The starting design is a 78-residue minibinder against a bacterial uridine diphosphate galacturonate 4-epimerase, of which the target sequence may be only a part.

Target: MKFLVTGAAGFIGFHVSKRLLNDGHQVVGIDNINDYYDVKLKESRLEQLESPSFTFYKLDLADRDGMSKLFETGAV

Starting design: QNYEDYPGFLFVIFDPDDFDPDIDTYARFVGYLVDFKTGEIDYNKPIYGRAEFDKEEDTLSFELEFPNGSILRFTAAR

Predicted starting complex, target first:
Amino acid sequence: MKFLVTGAAGFIGFHVSKRLLNDGHQVVGIDNINDYYDVKLKESRLEQLESPSFTFYKLDLADRDGMSKLFETGAV
Amino acid sequence: QNYEDYPGFLFVIFDPDDFDPDIDTYARFVGYLVDFKTGEIDYNKPIYGRAEFDKEEDTLSFELEFPNGSILRFTAAR
Repeated sequence: MKFLVTGAAGFIGFHVSKRLLNDGHQVVGIDNINDYYDVKLKESRLEQLESPSFTFYKLDLADRDGMSKLFETGAV
Repeated sequence: QNYEDYPGFLFVIFDPDDFDPDIDTYARFVGYLVDFKTGEIDYNKPIYGRAEFDKEEDTLSFELEFPNGSILRFTAAR
């Protein structure tokens, strides 16, 4: 099954994504990774999620064109 | 329900750093069925998610309730 996870570099999103990947699912992760929060911690989490079944996009959910392009290109 | 063209699910986590296990004992989040071609969200099919920290067991646990009634539970290191 395929999952799209917003906030995938955040604490909750990271653990949800990690479990879904370990269960053999595909995960598309989204996070805007702004400089206001601990960017190095978020990047470390994304490194732990690296796998053939995980794809990451640095996107803001308010970016309507970026979100539409994600679905149109079949990234998921 | 397993259809080959089933689009999948979106998990909406409103604040990626909104859970602090030193302060919070649980958080709630929601997922929805999404059409990956259009980005359309079916708000009638939520996945109810929660994360809970048990200080006595030193355990972070997750529970996801899917629209078909199945439940995914797991634990994680914090």

No binder here has been made or tested; all structures and outcomes are computed.

Binder strand 1 pairs with the target's first strand, with binder F9 and F11 making backbone hydrogen bonds along target K2, L4 and T6. Binder F19, P21, F29, L60, F62, F74 and A76 cover the target helix bearing F11, I12, H15, V16 and R19. Binder D17 forms a salt bridge with target K42. All substitutions are in the binder.

## Round 1: F36P

Binder loop residue F36 rests against target K2, L4, F71 and V76. With proline here, the design is predicted to bind more readily and becomes the running best. P36 has no persistent partner, while binder F9 and L10 gain contact with target K2 and F3, respectively. The strands may settle together better, although binder E4 now approaches the like-charged target D23.

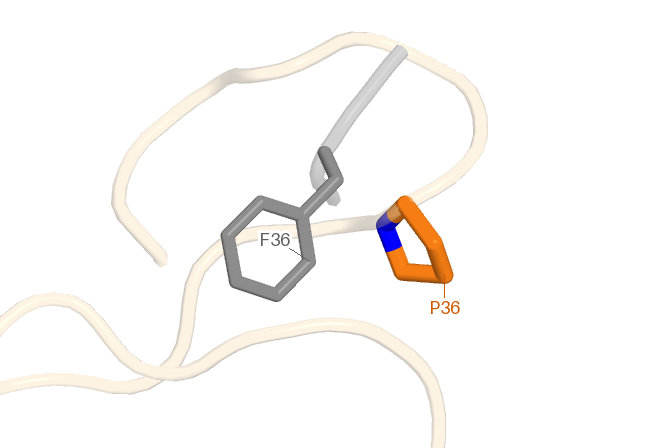
F36P, with the old binder overlaid on the new pose, the old side chain gray and the new one orange; target residues, blue in close-ups, are too distant to appear. Here and below, any dashes link polar atoms that lie close in one sampled model; the text follows the consensus of the predictions, so the two can differ.

## Round 2: F62V

On binder strand 4, F62 contacts target I12, H15 and V16. With F62V, the modelled binder grips better, and the substitution is kept. Valine only grazes target V16, and strand 1 rearranges: binder L10 reaches target K2 and V76, while binder V12 loses a backbone hydrogen bond to target L4. Less bulk against the helix may let the target seat differently.

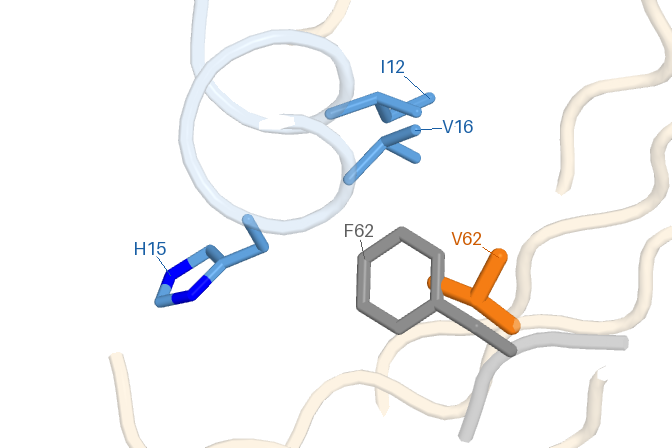
F62V beside target I12, H15 and V16.

## Round 3: F29E

Binder F29, on strand 2, lies against target I12. Predicted affinity worsens sharply with F29E, which is dropped. Glutamate makes no lasting contact, and binder L10 and F11 lose contacts too. A charged group is probably a poor replacement for nonpolar cover over isoleucine.

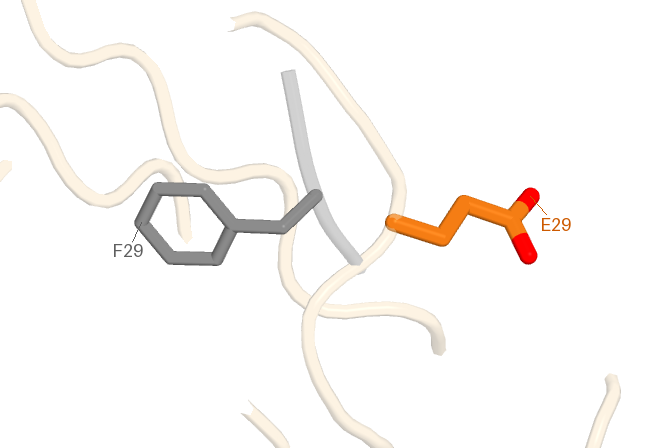
F29E, with the old binder overlaid on the new pose and no target residue near enough to draw.

## Round 4: R78L

The binder's terminal R78 touches target F11. Against the running best, the computed outcome for R78L is a loss, so arginine stays. Leucine touches both target F11 and H15, but the backbone of binder A77 loses its hydrogen bond to H15. The added nonpolar contact may not repay that loss.

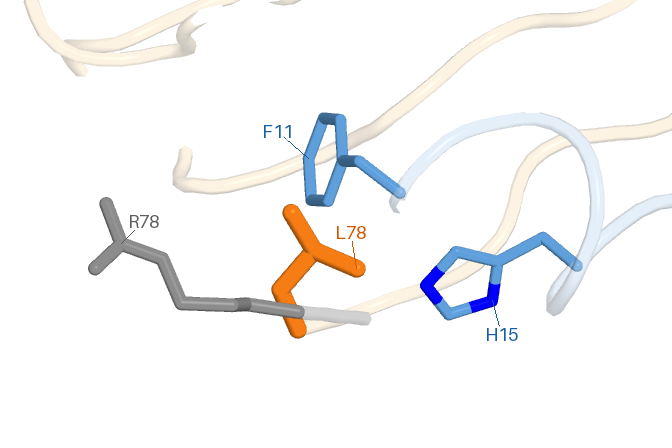
R78L beside target F11 and H15.

## Round 5: E4S/V12M

Binder loop residue E4 touches target H25 and lies near D23, while binder V12, on strand 1, contacts target L4. When E4S/V12M is introduced, the predicted verdict is improvement, and both are carried forward. S4 meets target M1, and M12 stays on target L4. Relief of charge repulsion or a better fit by flexible methionine could be responsible; the two effects cannot be separated.

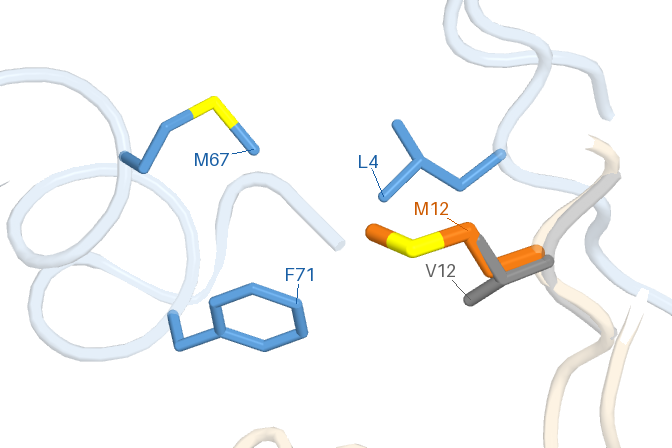
V12M beside target L4, M67 and F71.

## Round 6: P21W/L64W

Binder loop residue P21 contacts target F11, and binder L64, on strand 4, brushes target V16. With both tryptophans, the design is expected to bind far less readily and is set aside. W21 adds target I12, W64 still only brushes V16, and binder S4 and L10 lose contacts. The added bulk may displace the target, though neither substitution can be blamed alone.

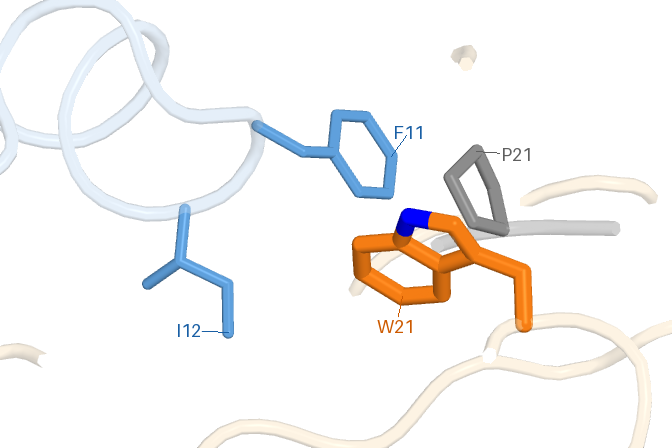
P21W beside target F11 and I12.

## Round 7: D5W

Binder loop residue D5 makes marginal contact with target M1. With D5W, the modelled grip is about the same, and aspartate is retained. Tryptophan finds no stable partner, suggesting that this position contributes little to the interface.

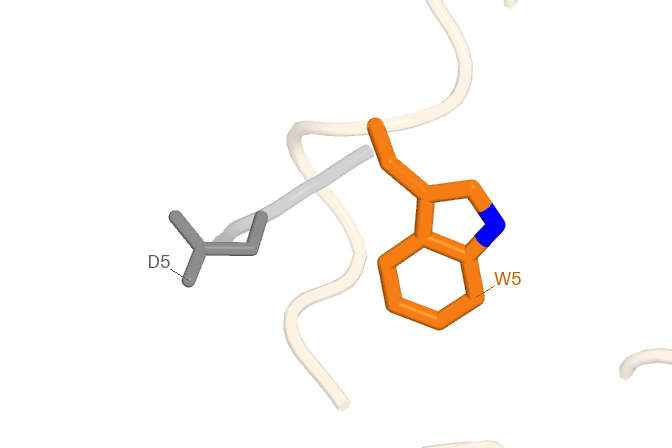
D5W, with the old binder overlaid on the new pose and no target residue within drawing range.

## Round 8: Y32I/P36Y

Binder Y32, on strand 2, has no regular target contact, and binder P36 skims target F71 and V76. Predicted affinity is maintained with Y32I/P36Y, and the running best stands. I32 remains off the interface, while Y36 reaches target K2. An aromatic residue at position 36 thus appears tolerable, at least in this combination.

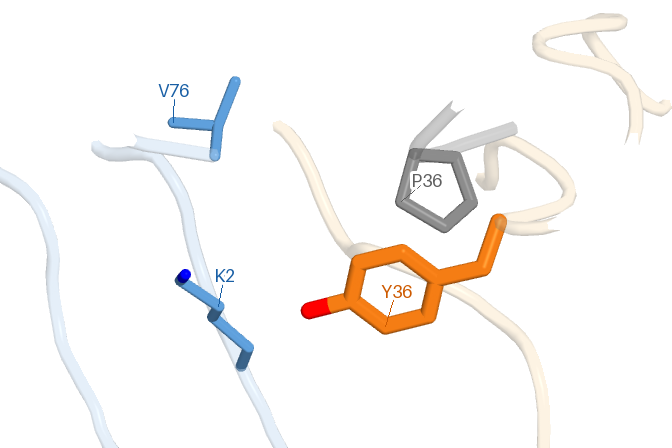
P36Y beside target K2 and V76.

## Round 9: F74L

On binder strand 5, F74 lies across target H15, V16 and R19. The computed outcome for F74L is a loss, and it is not kept. Leucine touches the same residues, but binder L10 loses target K2 and binder D15 loses target I12. A broad aromatic face probably fits this stretch of helix better than a smaller, branched chain.

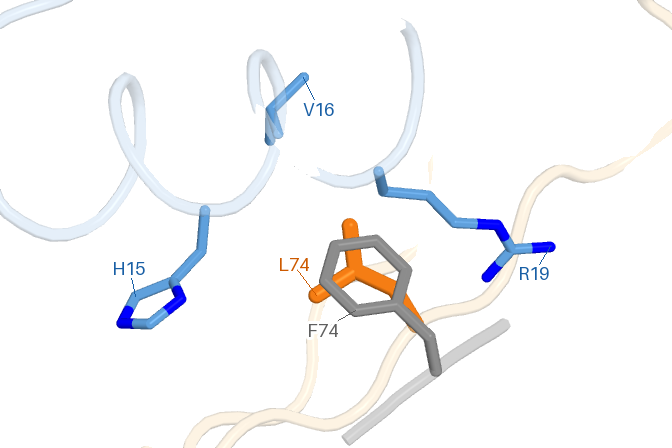
F74L beside target H15, V16 and R19.

## Round 10: P21M/R78I

Binder P21 and R78 both touch target F11. For P21M/R78I, the predicted verdict is no change, and neither is adopted. Both new residues keep that contact. As in round 4, position 78 gains target H15 while binder A77 loses its hydrogen bond. A new contact between binder L60 and target I12 may compensate here.

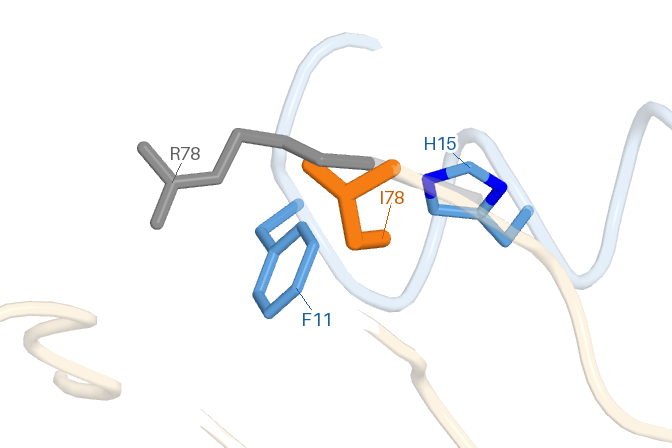
R78I beside target F11 and H15.

## Round 11: F11M

Binder F11, on strand 1, touches target M1 and F3 and pairs through its backbone with target K2 and L4. With F11M, the design is expected to bind as before, so phenylalanine remains. Methionine preserves all these interactions, plausibly because it is also nonpolar and strand pairing needs no ring.

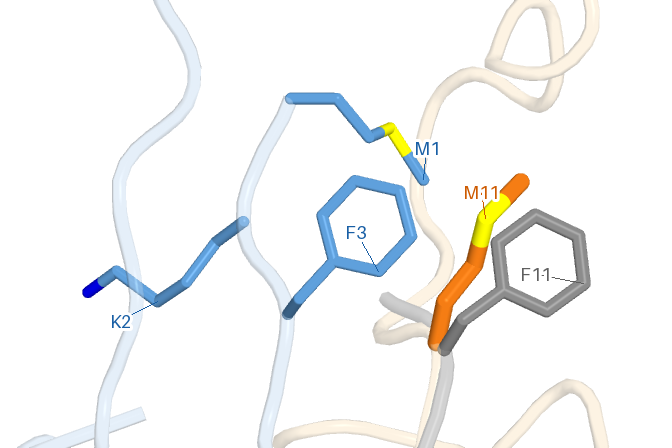
Binder F11M beside target M1, K2 and F3.

## Round 12: F74Q

Glutamine replaces binder F74, whose ring spans target H15, V16 and R19. The modelled binder grips far worse and is discarded. Q74 hydrogen-bonds to target R19 but gives up H15 and V16, and binder F11 loses a backbone bond to target K2. The new polar bond apparently cannot replace nonpolar coverage of the helix, which leucine at least retains.

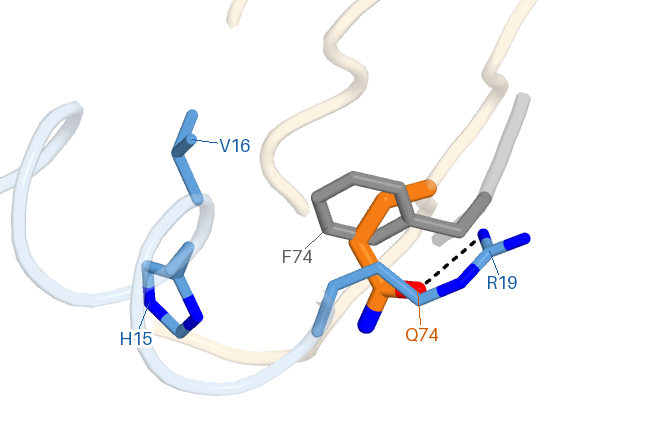
F74Q beside target H15, V16 and R19.

## Round 13: A76I

Binder A76, on strand 5, sits against target H15. Predicted affinity worsens greatly with A76I, so alanine stays. Isoleucine still touches H15, but neighbouring binder A77 loses its hydrogen bond to that residue, and binder V34 leaves target F71. The space is probably too tight for a branched side chain.

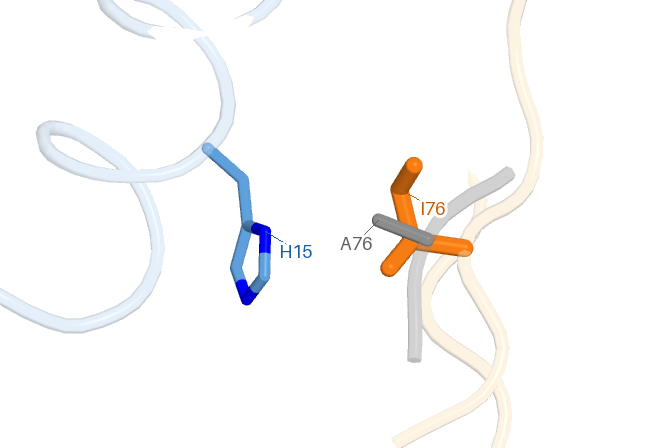
A76I beside target H15.

## Round 14: S4H

Binder loop residue S4 contacts target M1. Compared with the running best, S4H is a wash in predicted binding, and serine is retained. Histidine touches target H25 instead, which suggests an even trade of peripheral contacts.

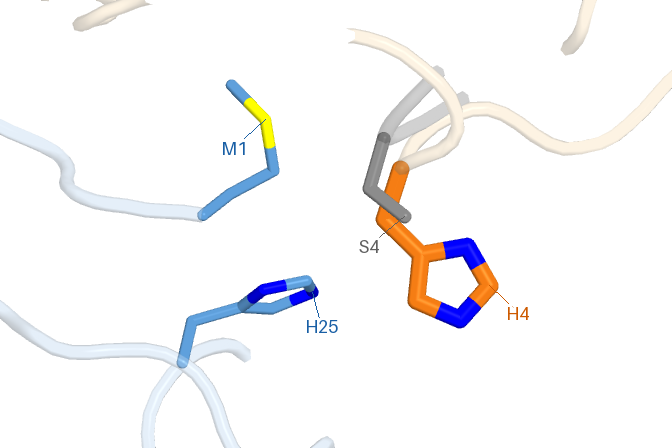
S4H beside target M1 and H25.

## Round 15: F9S

In the running best, binder F9 on strand 1 only grazes target M1. When F9S is introduced, the computed verdict is improvement, giving a new running best. Serine lightly meets target M1 and K2, while binder L10 gains target F3 and binder V34 loses target F71. Removing a little-used ring may ease strand packing, but the contacts offer no clear explanation.

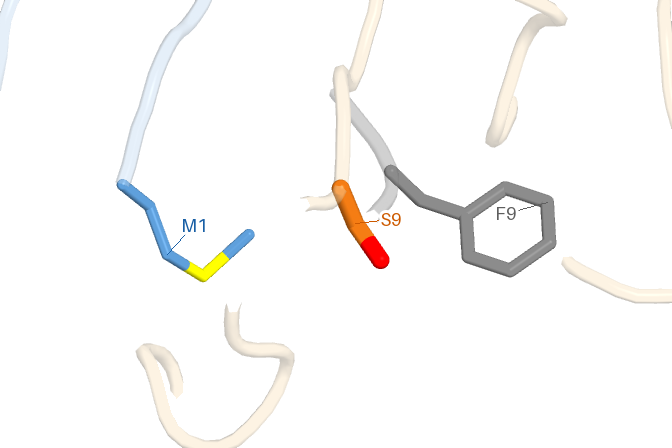
F9S beside target M1.

## Round 16: P16V

Binder loop residue P16 rests on target I12. With P16V, the design is predicted to bind less readily, and proline is kept. Valine does not hold that contact, binder F14 leaves target T6, and binder D17 loses its hydrogen bond to the backbone of target G10. Proline's rigidity likely positions the whole loop.

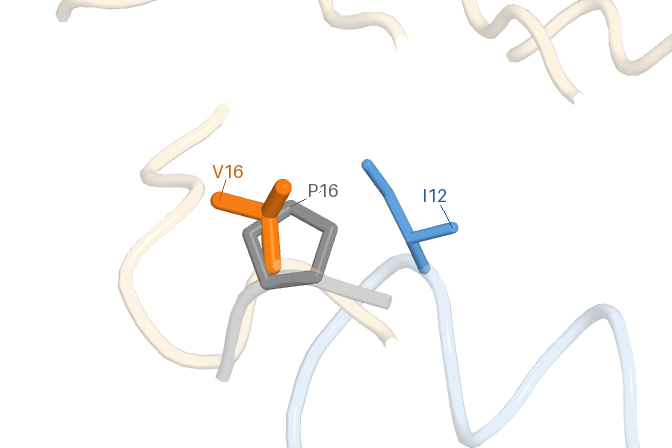
P16V beside target I12.

## The final design

The overall best is the round 15 design, carrying E4S/F9S/V12M/F36P/F62V. It is predicted to bind far better than the start, with a confidently modelled interface.

Final design: QNYSDYPGSLFMIFDPDDFDPDIDTYARFVGYLVDPKTGEIDYNKPIYGRAEFDKEEDTLSVELEFPNGSILRFTAAR

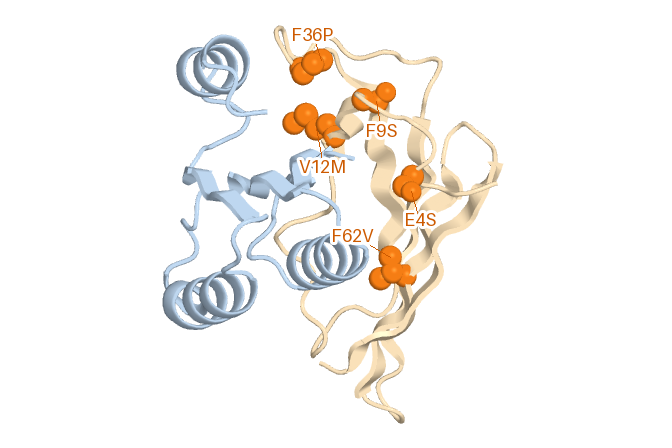
The final complex, with the target pale blue, the binder pale orange and the side chains that differ from the start as orange spheres.

## What this target wants

The predictions favor a binder that pairs with the target's first strand and covers the adjacent helix. Binder F11 and I13 supply backbone bonds to target K2, L4 and T6, supported by nonpolar side chains at binder positions 10 to 13. Phenylalanine or methionine serves at 11.

Over the helix, they favor phenylalanine at binder 29 against target I12, phenylalanine at 74 across target H15, V16 and R19, and a small residue at 76. Binder P16 appears to shape the loop from which D17 reaches target G10 and K42. Larger is not always better: serine at binder 9, proline at 36 and valine at 62 each outrank phenylalanine.

The predictions argue against charged or polar replacements at binder 29 and 74, bulk at 76, tryptophans at both 21 and 64, leucine at 78 and, less certainly, an acidic residue near target D23.